Edits to a nanobody against an SCP2 sterol-binding domain-containing protein

The target was an SCP2 sterol-binding domain-containing protein from a Saprospiraceae bacterium.

Target sequence: METFDFLMNLPNKVNALALEGMNTCFHFDLEGEGGGQVSVIVENGKMISQSGLVGTASCIIRAQAADLKKVFKGELNPMMAILTGKLKISNQAEMLKFAKLLGWM

Starting nanobody, numbered sequentially along the chain: QVQLVESGGGLVQPGRSLRLSCAASGYGFSILKVAWYRQAPGKQRELVASIEGNGSTDYADSVKGRFTISRDNGKNTVYLQMNSLKPEDTAVYYCNVEFLDYWGQGTQVTVSS

This is the structural model for those sequences.
């Protein structure tokens, strides 16, 4: 499974209770093999993933697909990825919400 | 890093039940698809059951109606309840996180009279 496919399938992986009270949109702009553009939208306690950069993002994430895959696999610490420039984010506060949703905190 | 530990195997008579546990450590477990596989001596490893982070399940035809997979994300644990066990269920059972390719060490289940 590649990084793009993981993000597109993310609504099937997250518990709906973790989405309560959350209204946000993440744009993932991923380069390299297994990459692409994905919008992860959370509204009214429901998450959807769409191909492309849809709507207005609260947080934009740019990375090599392989590097983000390592973060998801637990092989690359997300804070280290940010510090070394492997994961570029536009909104740290919003990214923390995403990290909580994934069980990283 | 996610680490997996299987437990709950043993020797039981046909028709009895066992409950296997797959306990995880690390972060991110709650959103990961977890699957149970089994491998009998001289056979290929086969998928038994899987459960997604949102609780959706899938089963091999040979175990439908007898086995139930479940997860408790509060305990970072996935269970396989195995009822009405048959000698053909004898195998080493492994839990696996399919996307991330993490395997447990396996637990032996032996069903014999």
């Amino acid at each position: 499974m590649e990084t793009f496919d993981f993000l597109m399938n993310l609504p099937n992986k997250v518990n709906a209770l973790a989405l309560e009270g959350m209204n946000t949109c993440f744009h993932f702009d991923l380069e390299g093999e297994g990459g692409g553009q994905v919008s992860v939208i959370v509204e009214n306690g429901k998450m959807i993933s769409q191909s492309g950069l849809v709507g207005t993002a609260s947080c934009i994430i740019r990375a090599q697909a392989a590097d983000l895959k390592k973060v998801f696999k637990g092989e690359l610490n997300p804070m280290m990825a940010i510090l070394t420039g492997k994961l570029k984010i536009s909104n740290q506060a919003e990214m923390l919400k995403f990290a909580k949703l994934l069980g990283w905190m | 890093q996610v680490q997996l530990v299987e437990s709950g195997g043993g020797l039981v008579q046909p028709g009895r039940s066992l409950r296997l546990s797959c306990a995880a450590s690390g972060y991110g477990f709650s959103i990961l698809k977890v699957a149970w596989y089994r491998q009998a001596p001289g056979k290929q490893r086969e998928l038994v059951a899987s459960i997604e982070g949102n609780g959706s399940t899938d089963y091999a035809d040979s175990v439908k109606g007898r086995f139930t997979i479940s997860r408790d994300n509060g305990k970072n644990t996935v269970y396989l309840q195995m009822n009405s066990l048959k000698p053909e269920d004898t195998a080493v059972y492994y839990c696996n996180v399919e996307f991330l390719d993490y395997w447990g060490q396996g637990t032996q289940v032996t069903v014999s009279s």

All structures and outcomes described here were predicted by computation, and none was measured.

1. The edit F99G, in the binder's CDR3, ranked lower than the starting sequence, which served as the baseline. It removed an aromatic side chain and made the loop more flexible. Neither design could be placed reliably on the target, so no contact explained the difference.

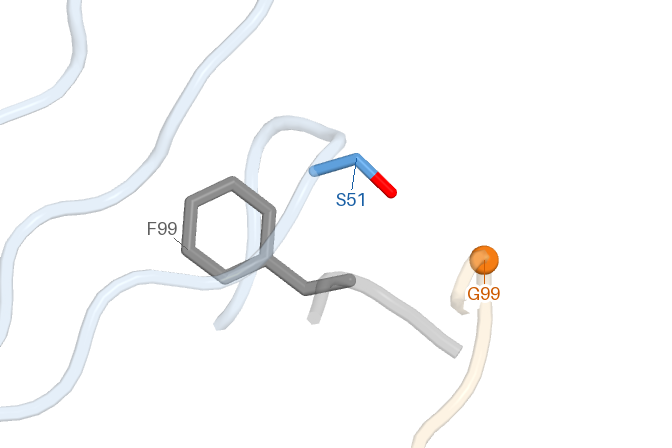
F99G near target Ser51, with the old binder overlaid on the new pose (old side chain gray, new one orange, target blue). In every panel, a dashed line is a polar contact in that particular model; some don't hold up in repeat predictions, and the text doesn't count them.

2. D58N, in CDR2, also ranked worse. The edit replaced a negative charge with a neutral amide of similar size, but the binder's position remained uncertain and the cause could not be traced.

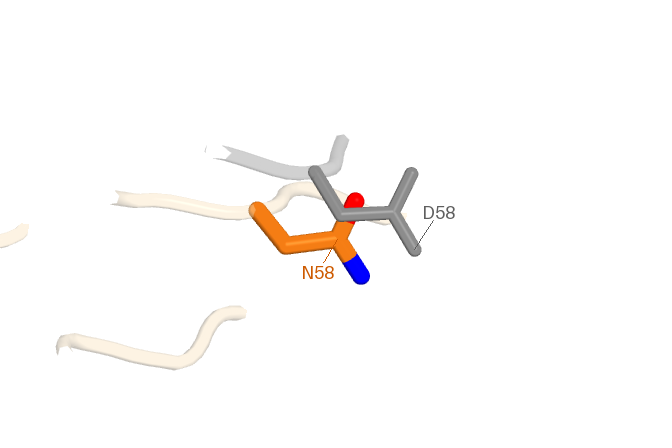
D58N, with no target residue close enough to be drawn.

3. With F99I, the design ranked below the baseline. Isoleucine kept this CDR3 position hydrophobic without the flat ring, and again no dependable binding arrangement emerged.

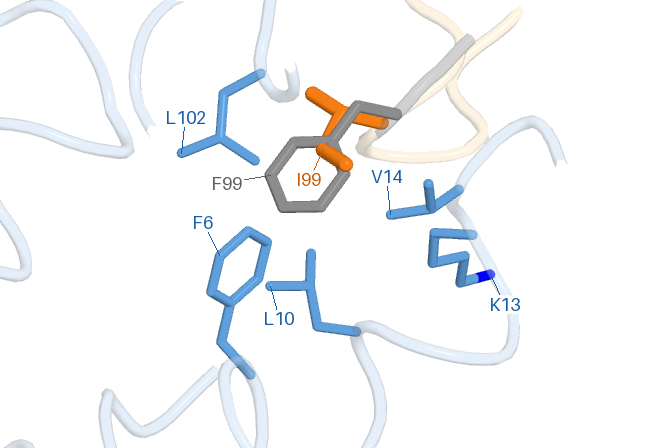
F99I near target Phe6, Leu10, Lys13, Val14 and Leu102, with the old binder overlaid on the new pose.

4. F99Y ranked higher and became the baseline. The complex now had a credible arrangement, with binder Tyr99 lying against the target's Met1, Glu2, Thr3, Phe6, Lys69 and Phe72. It formed a hydrogen bond to Thr3 and a backbone hydrogen bond with Lys69. Tyrosine differs from phenylalanine only by a hydroxyl, which probably supplied a polar anchor while the ring covered nonpolar surface.

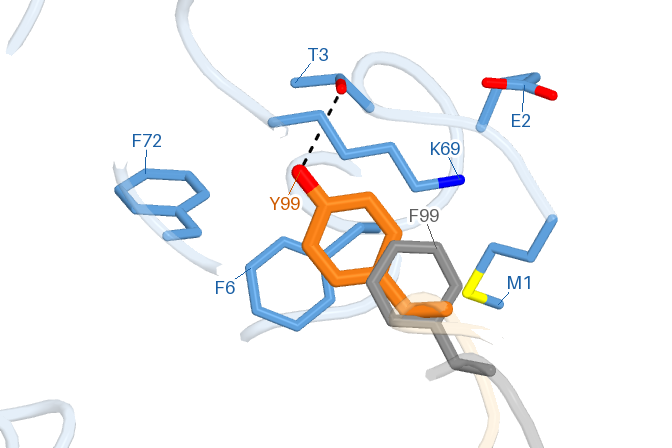
F99Y among target Met1, Glu2, Thr3, Phe6, Lys69 and Phe72.

5. A lower ranking followed N54D, in CDR2. Binder Asn54 had rested against target Asn12 and hydrogen-bonded to its backbone, whereas aspartate only grazed that residue. Binder Glu98 also lost contact with target Met1. An amide can donate a hydrogen bond to a backbone carbonyl and a carboxylate cannot, which may explain the decline.

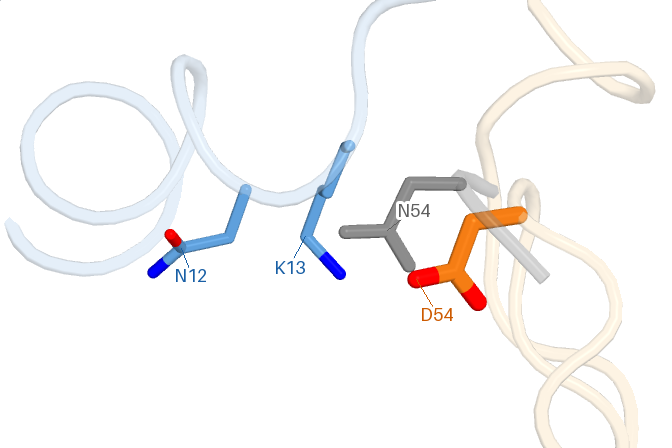
N54D beside target Asn12 and Lys13.

6. Y102P, at the end of CDR3, ranked far worse. Binder Tyr102 had leaned on target Lys73 and hydrogen-bonded to its backbone; with proline, the binder had no reliable placement. Either the missing aromatic side chain or proline's constraint on the backbone could have been responsible.

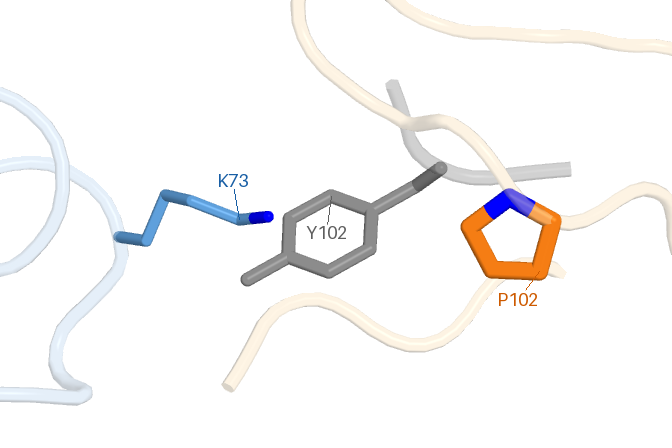
Y102P near target Lys73, with the variant overlaid on the earlier pose.

7. The CDR1 edit I31L ranked lower. Binder Ile31 had made hydrophobic contact with the target's Phe6 and Leu102, but the leucine design left the complex uncertain. Since the two side chains are isomers, shape seemed to matter here, perhaps through isoleucine's branching close to the backbone.

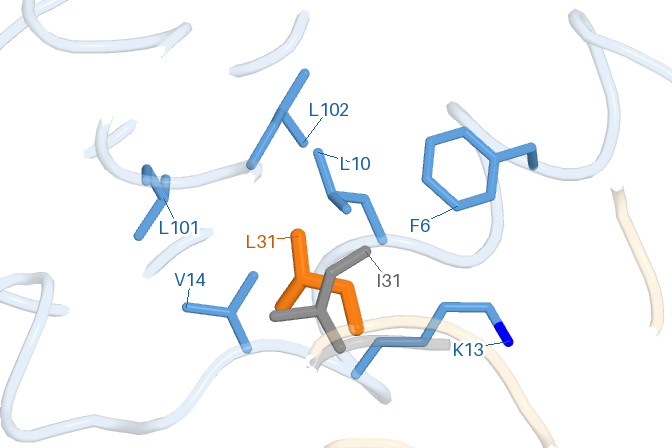
I31L near target Phe6, Leu10, Lys13, Val14, Leu101 and Leu102.

8. E52Q, in CDR2, dropped the design far below the baseline. Binder Glu52 had formed a salt bridge with target Lys13, and with glutamine no trustworthy arrangement remained. The edit preserved size while removing charge, suggesting that this ion pair helped to position the binder.

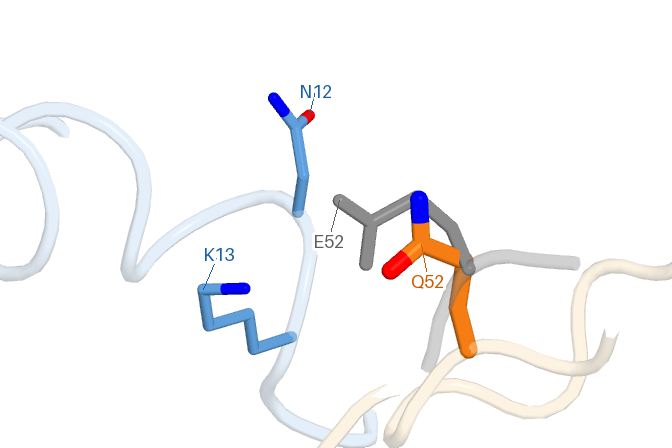
E52Q near target Asn12 and Lys13.

9. The design carrying I31Q ranked much worse. Where binder Ile31 had met the target's Phe6 and Leu102, the edit introduced a flexible polar amide, and the complex became ill defined. Glutamine was probably a poor partner for that nonpolar patch.

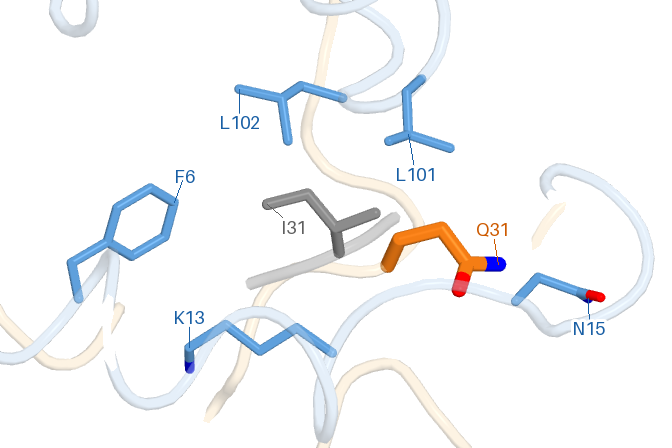
I31Q near target Phe6, Lys13, Asn15, Leu101 and Leu102, with the variant overlaid on the earlier pose.

10. D101W, in CDR3, ranked far lower. Binder Asp101 had made a salt bridge with target Lys69, and the tryptophan design could not be placed with confidence. The edit both removed a charge and added a bulky ring, and this comparison could not separate the two effects.

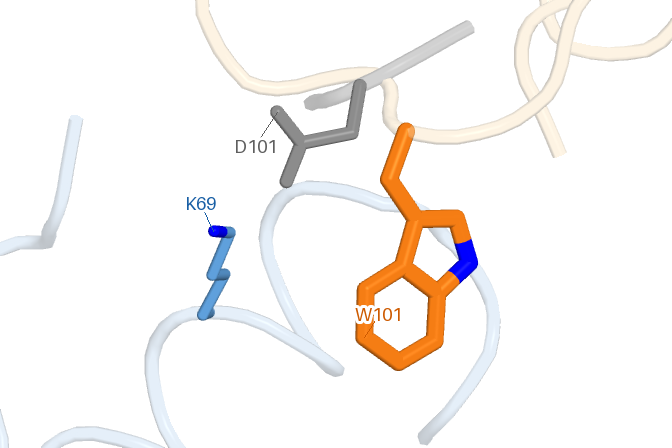
D101W near target Lys69, with the variant overlaid on the earlier pose.

11. L32F, in CDR1, ranked better and was carried forward alongside F99Y. Binder Phe32 lay against target Phe6, as leucine had, while neighbouring Ile31 lost its own contact with Phe6. The larger ring may have covered this aromatic helix residue more effectively, taking over part of the isoleucine's role.

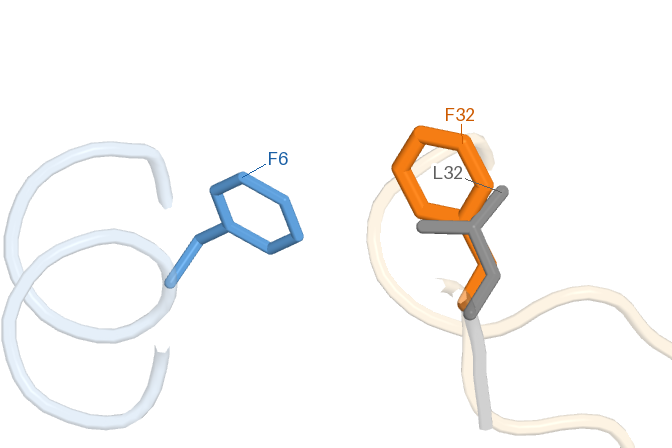
L32F beside target Phe6.

12. Against this baseline, I31E ranked far worse. Binder Ile31 had still been in contact with target Leu102, and glutamate left the binder without a reliable position. Burying a charge beside a leucine would be costly, and the results with leucine and glutamine likewise pointed to a need for a hydrophobic side chain of a particular shape.

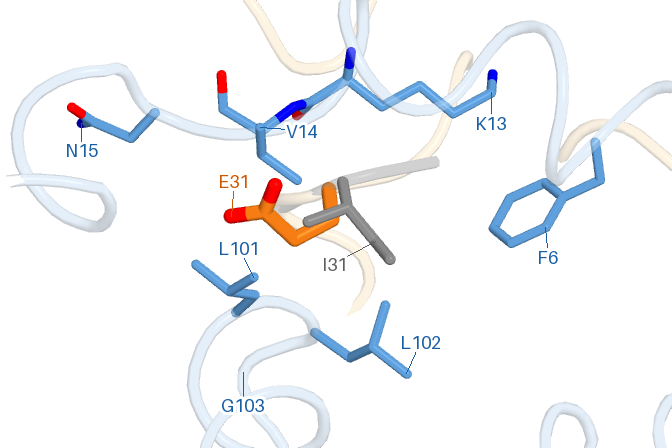
I31E near target Phe6, Lys13, Val14, Asn15, Leu101, Leu102 and Gly103, with the variant overlaid on the earlier pose.

13. G53S, in CDR2, produced a much lower ranking. Binder Gly53 had only brushed the target's Asn12 and Lys13, yet serine left the complex uncertain. Such light contact did not explain the loss. Glycine may have allowed a close approach, or a backbone turn, that positioned binder Glu52 and Asn54.

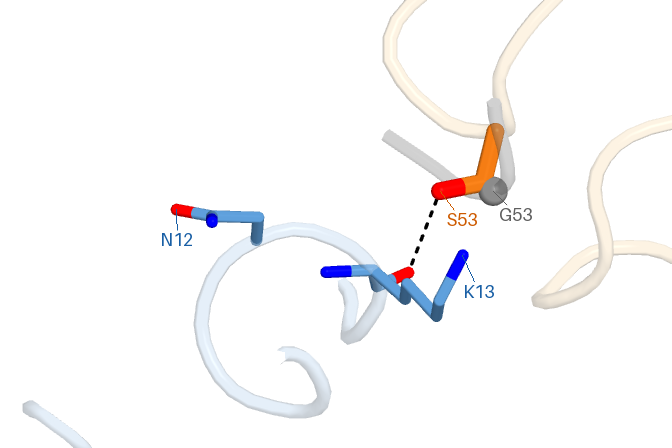
G53S near target Asn12 and Lys13.

14. Y99W ranked lower than the baseline. Binder Trp99 kept most of tyrosine's contacts, including the backbone hydrogen bond with target Lys69, but lost the contact with Glu2 and the hydrogen bond to Thr3. Elsewhere, binder Tyr27 gained a hydrogen bond to the backbone of target Val71, and binder Asp101 lost its salt bridge to Lys69. Together with the earlier edits at position 99, this suggested that a ring alone was insufficient and that tyrosine's hydroxyl mattered.

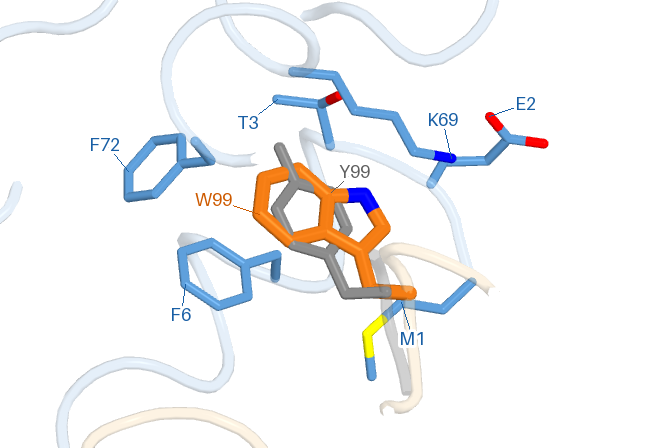
Y99W among target Met1, Glu2, Thr3, Phe6, Lys69 and Phe72.

15. With G53N, the design ranked far worse. Glycine's faint contact with the target's Asn12 and Lys13 gave way to an unreliable complex, as it had with serine. Asparagine often substitutes for glycine in turns, so lack of room for a side chain seemed a plausible cause, although loop geometry could not be excluded.

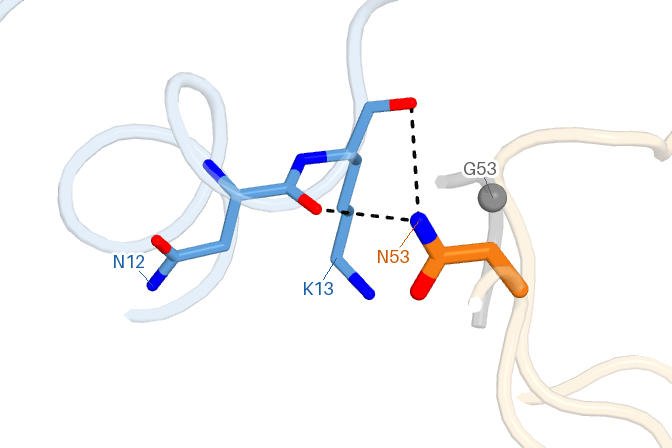
G53N near target Asn12 and Lys13.

16. L100N, in CDR3, ranked much lower. Binder Leu100 had sat against the target's Phe72 and Lys73 and made a backbone hydrogen bond with Lys73; the asparagine design had no dependable placement. Though similar in size, a polar amide was probably ill suited to the phenylalanine ring and the hydrocarbon stem of the lysine.

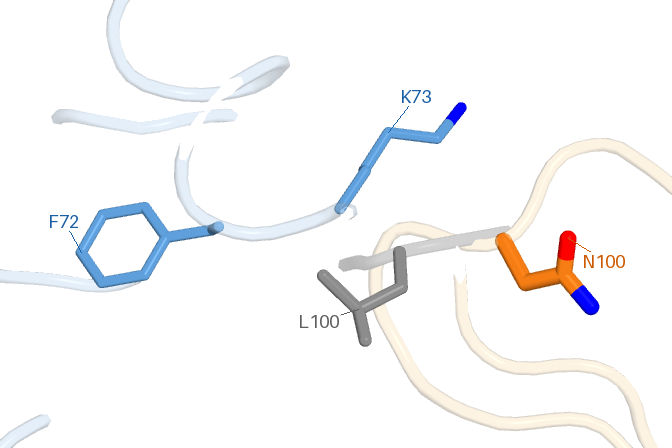
L100N near target Phe72 and Lys73, with the variant overlaid on the earlier pose.

17. L100V ranked higher and joined F99Y and L32F in the baseline. Binder Val100 still met the target's Phe72 and Lys73, though the backbone hydrogen bond was gone. Binder Tyr27 exchanged its contact with target Trp104 for one with Lys73, and binder Asp101 lost its salt bridge to target Lys69. The contacts alone did not explain the gain, but a smaller hydrophobic side chain may have let the loops settle more comfortably. The salt bridge was apparently dispensable, which made bulk a likelier cause of the D101W result.

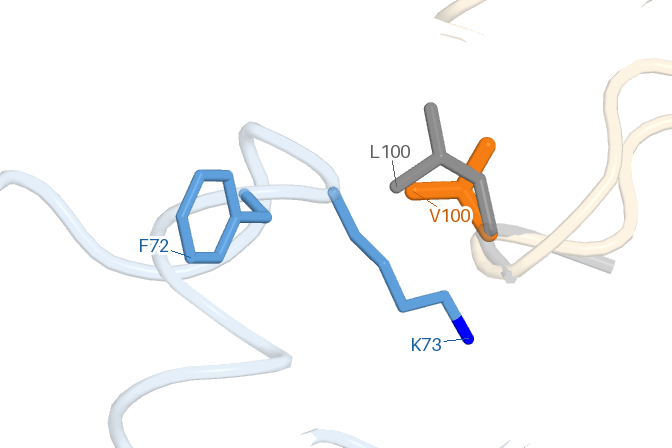
L100V beside target Phe72 and Lys73.

18. V100I ranked worse, and valine was retained. Binder Ile100 touched the same target residues, Phe72 and Lys73, so the contacts offered no explanation. Since valine outranked both leucine and isoleucine, the site seemed to prefer the smaller hydrophobic side chain.

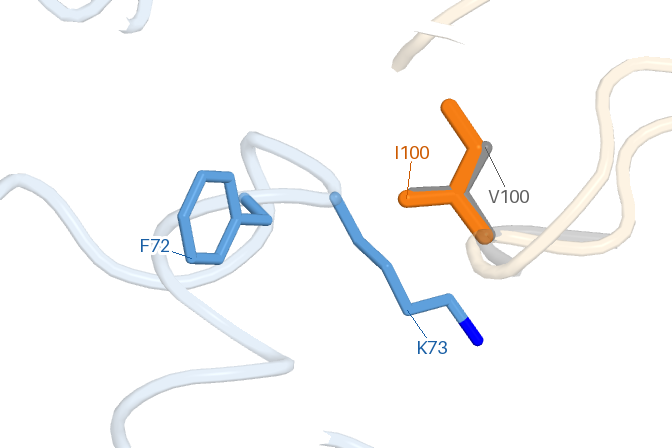
V100I beside target Phe72 and Lys73.

The best design overall was L32F+F99Y+L100V. It ranked far higher than the starting nanobody, and its interface was predicted with moderate confidence.

Final sequence: QVQLVESGGGLVQPGRSLRLSCAASGYGFSIFKVAWYRQAPGKQRELVASIEGNGSTDYADSVKGRFTISRDNGKNTVYLQMNSLKPEDTAVYYCNVEYVDYWGQGTQVTVSS

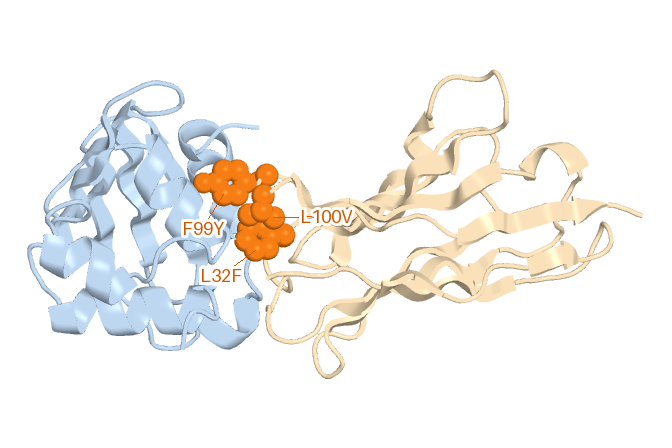
The whole final complex, with the target pale blue, the binder pale orange and the side chains that differ from the start shown as orange spheres.

The predictions favored a binder that covered the target's helical Phe6 and Phe72 with well-fitted aromatic and hydrophobic side chains. Binder Tyr99 was central, touching both rings and hydrogen-bonding to target Thr3. Binder Phe32 also met both rings in the final model, while the compact Val100 suited target Phe72 and Lys73, and Ile31 suited target Leu102.

Around this core, the predictions favored a negative charge at binder position 52 facing target Lys13, glycine at 53, and an amide at 54 to reach the backbone of target Asn12. Binder Tyr102 and Tyr27 lay against target Lys73 and hydrogen-bonded to the backbone of Lys73 and Phe72, respectively, while binder Glu98 touched target Met1. Positions 27 and 98 were never edited, so their importance remained untested.

The predictions disfavored polar side chains at binder positions 31 and 100, and even close hydrophobic relatives of the preferred residues there. They also weighed against replacing Tyr99, neutralizing Glu52 or Asp58, adding a side chain at 53, and introducing aspartate at 54, tryptophan at 101 or proline at 102.